Interviewer: What chemical problem does this site on the HNH domain-containing protein from Mycobacteriaceae pose?

Designer: It mixes hydrophobic side chains with charged ones and exposed backbone, across strands, helices and loops. A binder has to cover the nonpolar parts without leaving buried polar groups unpaired. The structures and outcomes discussed here are model predictions, plausible but never measured.

Interviewer: The target sequence is: MCEQLGCGATTDLTVDHIIPLTESPELAHEPLNCRVLCRRHNAMRQDHCTDEEREAVLAAIAARKARRARMA

The starting design, an 89-residue minibinder, is: SRYRFTLSYLNEESGEAGTVELGILDRPLSADEIAELAVSFFENNGYRIEIVMIFPIDESFFTINAYLIDEDGREDEELNIAITQIEIN

Predicted structure:
């Protein structure tokens, strides 16, 4: 992918948890609970998520589980 | 007013990352239009993606969780995408 997209440096990006670890530590390593933020937005983030964000993340995890069960 | 758009991505599994300029438009885009912009960018570069989630962090910054889709139409690697739309001049 990198060779085709003309990759540049992304040193300003950080990974953040959508559902905070204080709320759901079991999701600490769940990729669907991660997002990338620039330095500015990472400094602005709050240690909570909206009900809409929480529902979206949990629904995505459940859908992935269901799809992978069908592939078994 | 004019808005400059950039796309940044990270594939945590492969460690591949990049940032590219998408162009300039005379208006800001909605979240749905931002998702379409991301899909079109990857397709123009030979990659199919499936948008899983899009979050407007503020009016200028959107985050997207997506899957790369392989030749069989199956979910492959996960992508973290950020798109900015910054007003200029």
């Amino acid at each position: 992918m990198c060779e085709q997209l003309g990759c540049g440096a992304t040193t300003d990006l950080t990974v953040d948890h959508i559902i905070p670890l204080t709320e759901s530590p079991e999701l600490a390593h769940e990729p669907l609970n991660c997002r990338v933020l620039c330095r500015r937005h990472n400094a602005m983030r709050q240690d909570h998520c909206t009900d809409e964000e929480r529902e979206a993340v949990l629904a995505a995890i459940a859908a992935r589980k269901a799809r992978r069960a069908r592939m078994a | 007013s004019r808005y400059r758009f950039t796309l940044s991505y990270l594939n945590e599994e492969s460690g591949e990352a990049g940032t590219v300029e998408l162009g300039i438009l005379d208006r800001p885009l909605s979240a749905d239009e931002i998702a379409e912009l991301a899909v079109s960018f990857f397709e123009n570069n030979g990659y199919r993606i499936e948008i899983v989630m899009i979050f407007p962090i503020d009016e200028s910054f959107f985050t997207i969780n997506a899957y790369l889709i392989d030749e069989d139409g199956r979910e492959d690697e996960e992508l973290n995408i950020a798109i900015t739309q910054i007003e200029i001049n």

Each variant is compared with the parent sequence, the best design up to that point. What happens with F55Q/A82P?

Designer: The pair is computed to be unfavorable, and the model cannot place the binder reliably. Binder F55 lies against target I18, E53 and A56, while A82 only grazes target V36. Glutamine makes a nonpolar contact polar, and proline removes a backbone hydrogen-bond donor from a strand. Either could be responsible.

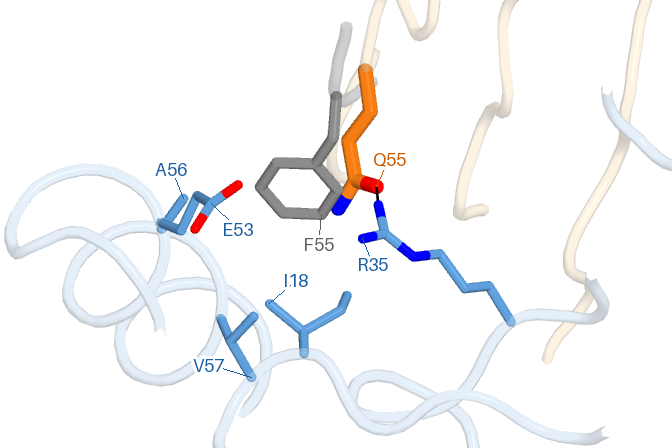
F55Q near target I18, E53 and A56, with the old side chain gray, the new one orange and target residues blue. Here and below, any dashes link polar atoms that lie close in one sampled model; a bond that most other predictions lack is treated as absent in the text.

Interviewer: What about I57E/E75P?

Designer: This variant is computed to be unfavorable, with an uncertain pose. In the parent sequence, I57 rests on target H41 and E75 forms a salt bridge with target R67. The variant puts a charge at the first contact and removes one from the second, so their effects cannot be separated.

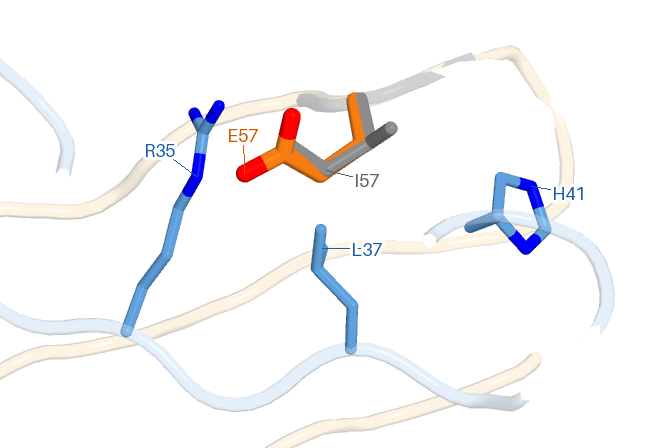
I57E, overlaid on the parent pose, near target R35, L37 and H41.

Interviewer: And E16L/Y47L?

Designer: Together they are computed to be unfavorable, and no dependable pose emerges. Both binder residues touch target M1. E16 also hydrogen-bonds to the backbone of target C2, and Y47 to target Q4. Leucine side chains cannot make such bonds, which may matter here.

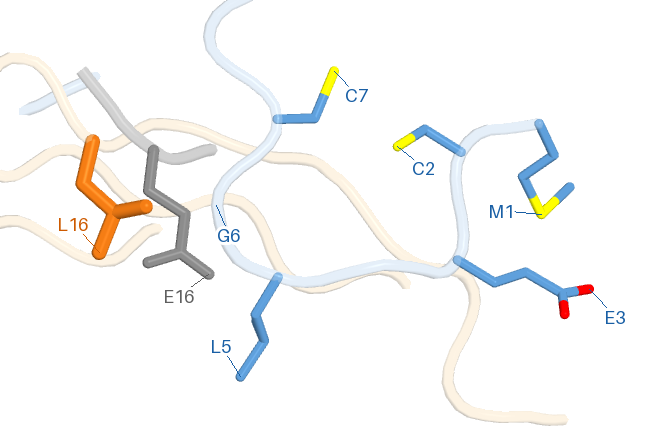
E16L beside target M1 and C2.

Interviewer: How does M53F/F55L fare?

Designer: It is computed to be favorable and becomes the parent sequence. Like the methionine, binder F53 covers target A56, V57 and A60, but it trades target L32 for I18. The smaller L55 keeps target I18 and E53 and gives up A56. Nearby, binder I57 gains target R35, while D58 packs less against target H41. Moving the ring along the strand plausibly fits this hydrophobic patch better, though the credit belongs to the pair.

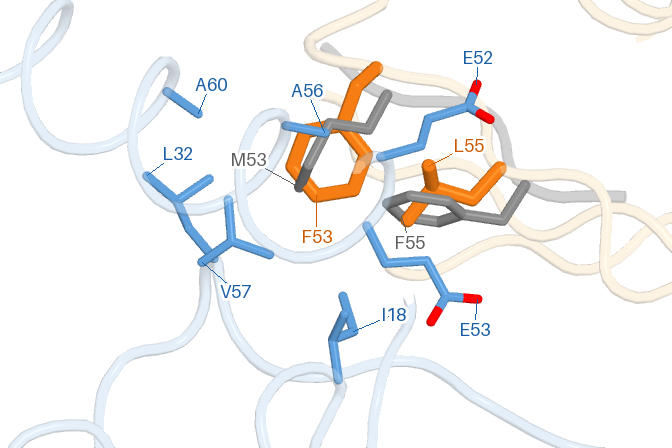
M53F/F55L against target I18, E53, A56, V57 and A60.

Interviewer: What does E75P do alone?

Designer: It is computed to be strongly unfavorable, leaving the binder's placement in doubt. Proline cannot replace the salt bridge from binder E75 to target R67, and it also restricts the loop's backbone. This edit is harmful by itself, probably for one or both of those reasons.

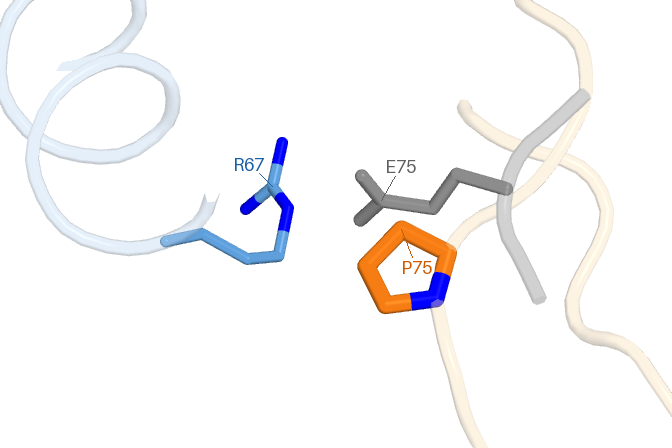
E75P next to target R67.

Interviewer: Where does F61E/Y67M lead?

Designer: To a change computed to be highly unfavorable, without a trustworthy pose. Binder F61, on the fourth strand, sits against target L37, C38 and H41, whereas Y67 only brushes target L32, R64 and R67. Replacing a well-packed ring with a charge is the likelier cause, but it is not isolated.

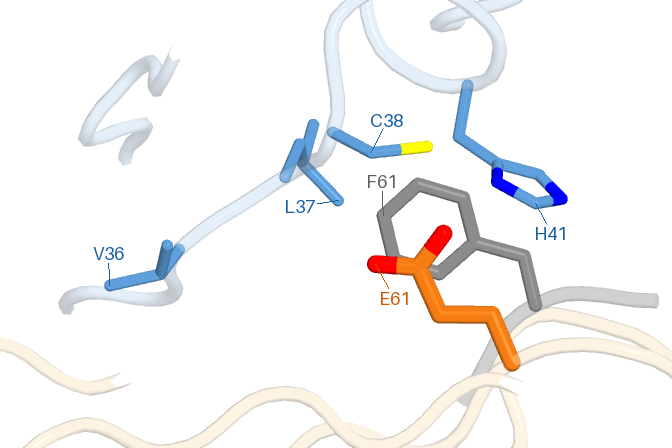
F61E facing target L37, C38 and H41.

Interviewer: How about V20N/F53Y?

Designer: That combination is computed to be unfavorable, and its docking is unresolved. Binder V20 lightly touches target L5 and G6. Tyrosine at 53 adds a hydroxyl where phenylalanine meets the nonpolar target residues I18, A56, V57 and A60. The hydroxyl may lack a partner, or asparagine may weaken the binder's second strand.

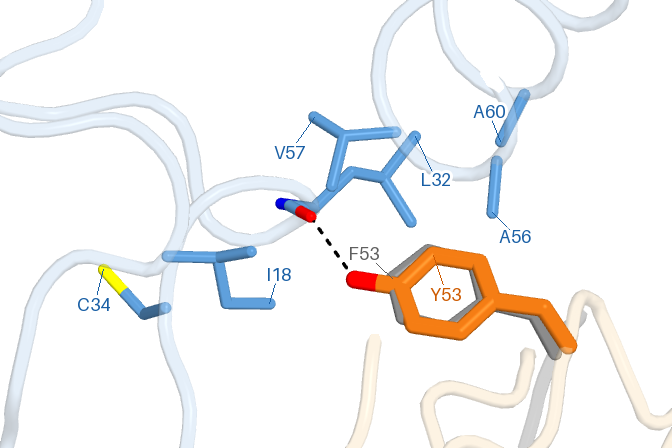
F53Y near target I18, A56, V57 and A60.

Interviewer: What comes of F61N/N65D?

Designer: These edits are computed to be very unfavorable, with no reliable arrangement of the chains. Besides removing the ring at binder position 61, they alter N65, which hydrogen-bonds to the backbone of target C34. If asparagine is the donor in that bond, aspartate cannot stand in for it.

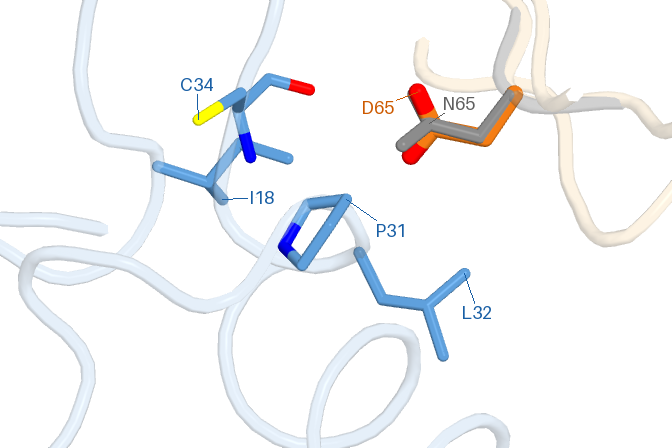
N65D, overlaid on the parent pose, near target L32 and C34.

Interviewer: And Y9E/F61T?

Designer: The change is computed to be strongly unfavorable, and the model settles on no clear pose. Binder Y9 has only glancing contact with target M1 and L13. Threonine suits strands, but is probably too small to cover target L37, C38 and H41 as F61 does. The new charge at binder position 9 could contribute too.

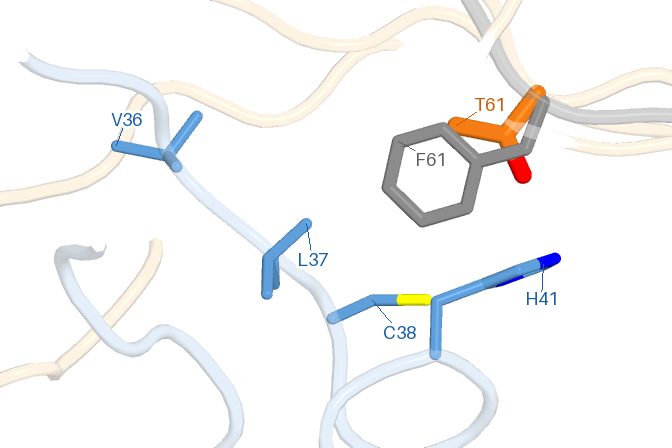
F61T, overlaid on the parent pose, near target L37, C38 and H41.

Interviewer: What is the outcome for E12M/I57R?

Designer: It is computed to be highly unfavorable, again with doubtful placement. Binder E12, in a loop, just reaches target V15 and C34, and I57 lies against target R35 and H41. An arginine beside R35 could bring repulsion or crowding. Both charges at 57 appear in poorer variants, although each comes with another edit.

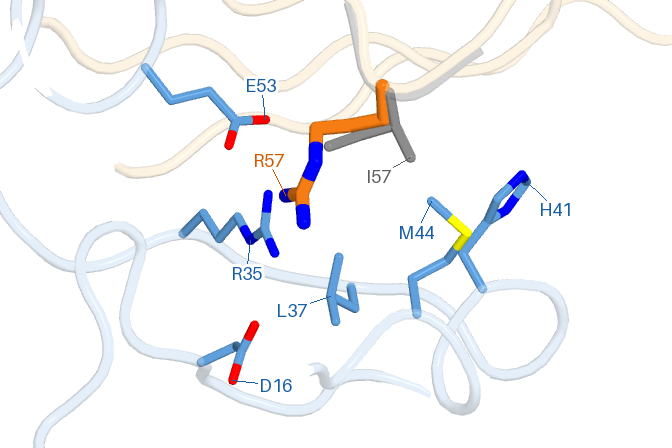
I57R, overlaid on the parent pose, near target R35 and H41.

Interviewer: What about D58Q/A82F?

Designer: This pair is computed to be very unfavorable and yields no convincing complex. Binder D58 hydrogen-bonds to target H41, and the longer, neutral glutamine may miss that geometry. Phenylalanine also adds considerable bulk where binder A82 skims target V36.

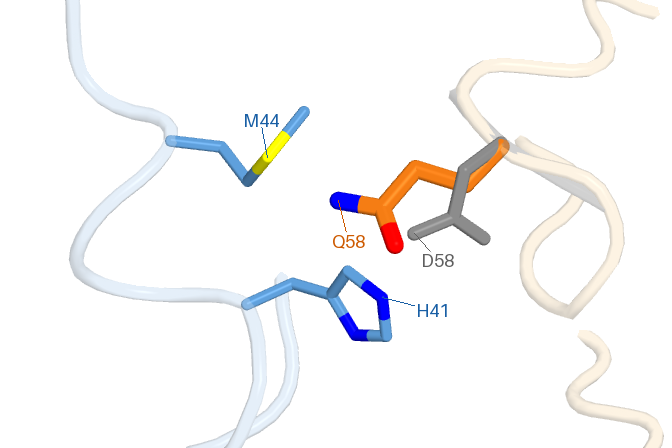
D58Q, overlaid on the parent pose, near target H41 and M44.

Interviewer: How does L10A/I81T compare?

Designer: It is computed to be unfavorable, and the pose is uncertain. Binder L10 presses against target V36, and I81 is at that residue's fringe. Both replacements shed hydrophobic surface, which could loosen this contact or the binder's own sheet.

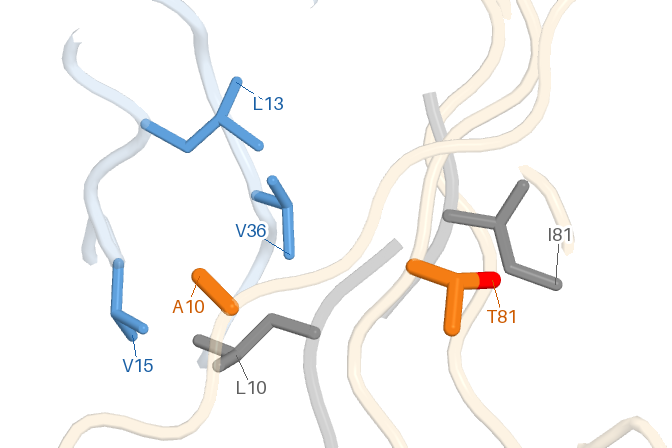
L10A/I81T near target L13, V15 and V36.

Interviewer: And V20M/F61N?

Designer: The result is computed to be strongly unfavorable, with the binder poorly located. Methionine lengthens a side chain near target L5 and G6, and asparagine again displaces the ring on target L37, C38 and H41. Every variant lacking binder F61 fares much worse, whatever accompanies it. That implicates the ring, although it is never edited alone.

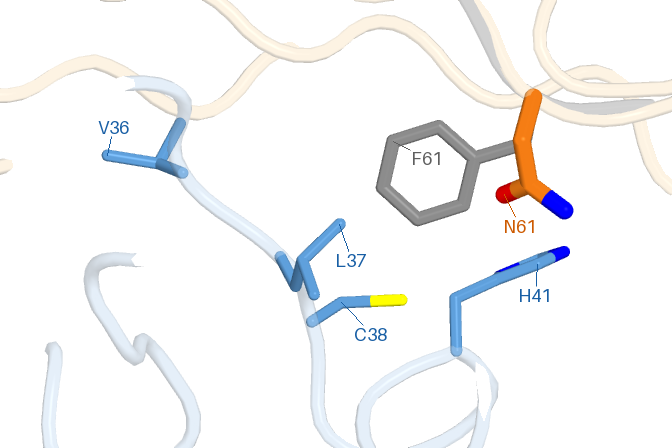
F61N, overlaid on the parent pose, beside target L37, C38 and H41.

Interviewer: What happens with Y47N/E75D?

Designer: It is computed to be about neutral, so the parent sequence stays. Binder N47 loses the tyrosine's contact with target M1, while D75 keeps the salt bridge to target R67 despite less packing. Unless the edits offset each other, the ring at 47 is dispensable and a shorter acid suffices at 75.

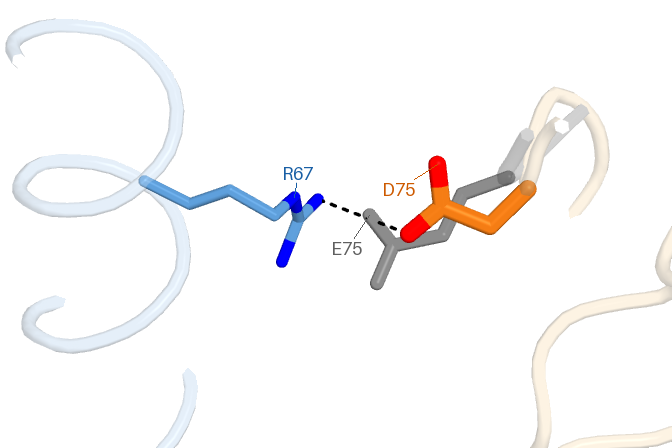
E75D beside target R67.

Interviewer: What does T84D do?

Designer: This single edit is computed to be highly unfavorable, and the pose becomes unreliable. Binder T84 has no consistent contact with the target, so the contacts do not explain it. Aspartate is a poorer strand former than threonine and might disturb the fifth strand.

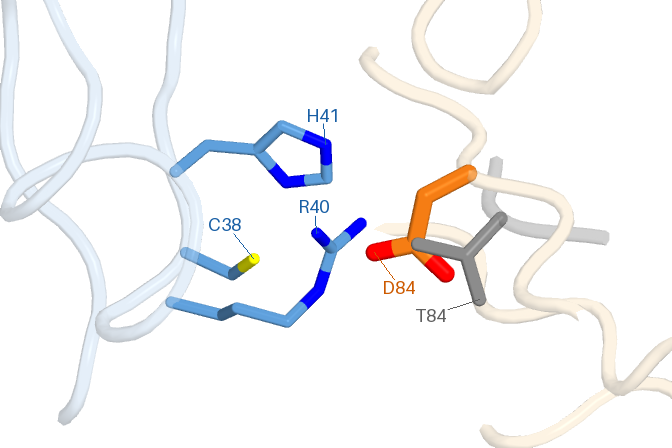
T84D with target C38, R40 and H41.

Interviewer: How does I57L/N80L turn out?

Designer: The pair is computed to be favorable and is carried forward. Binder N80 touches target V36, whereas L80 spreads across target C34, R35 and V36. L57 loosens the isoleucine's contacts with target R35 and H41, only grazing R35 and L37, and binder L10 slips off target V36. Broader nonpolar coverage at 80 is a plausible explanation, but neither edit is tested separately.

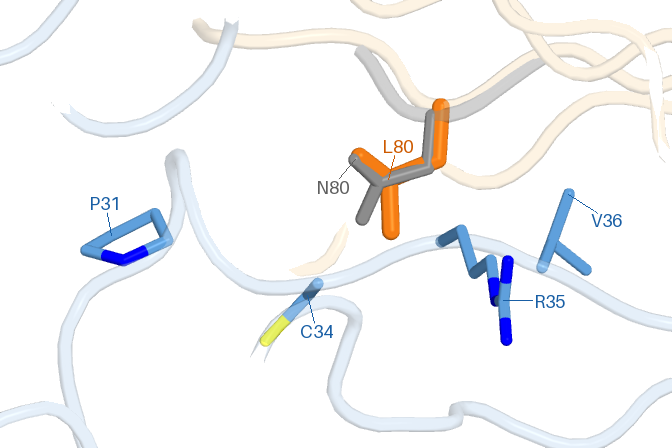
N80L against target C34, R35 and V36.

Interviewer: And E78V?

Designer: That edit is computed to be strongly favorable, giving a new parent sequence. Binder E78 touches target P31, and V78 reaches both P31 and L32. Valine favors strands and probably suits these nonpolar neighbors better than a carboxylate. Elsewhere, binder L10 regains target V36, V20 meets target G6 and L57 settles on target H41, suggesting a better fit overall.

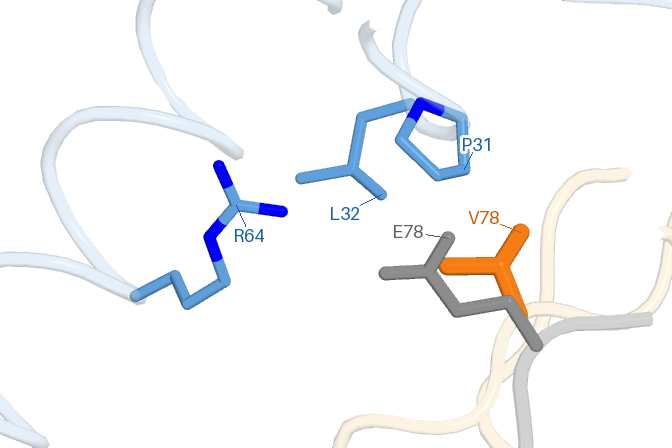
E78V near target P31, L32 and R64.

Interviewer: What about S60T?

Designer: It is computed to make little difference and is not kept. Either side chain in this binder loop makes only slight contact with target H41. Binder V20 loses target G6, and binder F41 and N45 lose target L5, without evident cost.

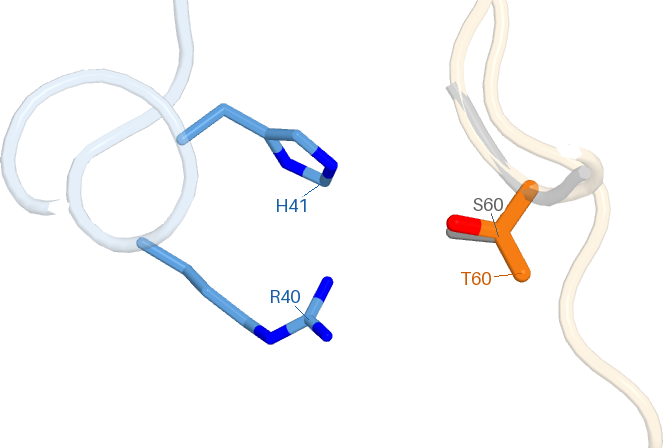
S60T near target R40 and H41.

Interviewer: Which design is best overall?

Designer: The one carrying M53F/F55L/I57L/E78V/N80L. It is computed to be far more favorable than the start, with a confidently predicted interface.

Its sequence is: SRYRFTLSYLNEESGEAGTVELGILDRPLSADEIAELAVSFFENNGYRIEIVFILPLDESFFTINAYLIDEDGREDEVLLIAITQIEIN

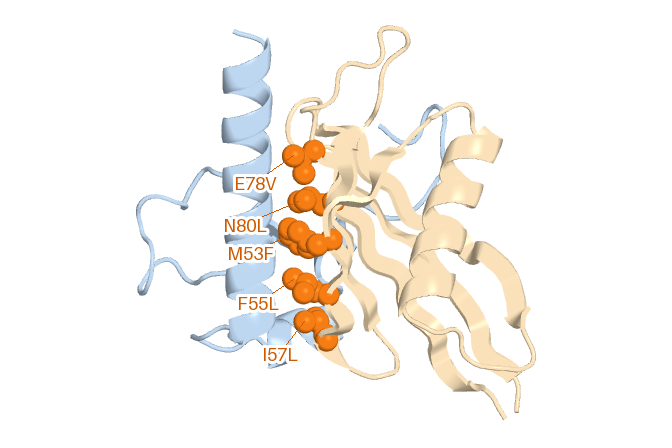
The final complex, with the target pale blue, the binder pale orange and side chains that differ from the start as orange spheres.

Interviewer: So what does this target want from a binder?

Designer: The predictions favor a largely hydrophobic sheet face. Binder position 78 benefits from valine against target P31 and L32, the clearest gain from one edit. Evidence from paired edits supports phenylalanine at 61 on target L37, C38 and H41, and phenylalanine at 53 with leucine at 55 over target I18 and the helix from E53 to A60. It also supports leucine at 80 along target C34 to V36, leucine at 10 on target V36, and leucine at 57 beside target H41.

Among polar contacts, the predictions favor keeping an acid at binder position 75 for target R67, D58 for target H41, and N65 for the backbone of target L32 and C34, though the last two are never tested alone.

They disfavor proline at binder position 75 and aspartate at 84, and less conclusively a charge at 57 or polar replacements at 53, 55 and 61.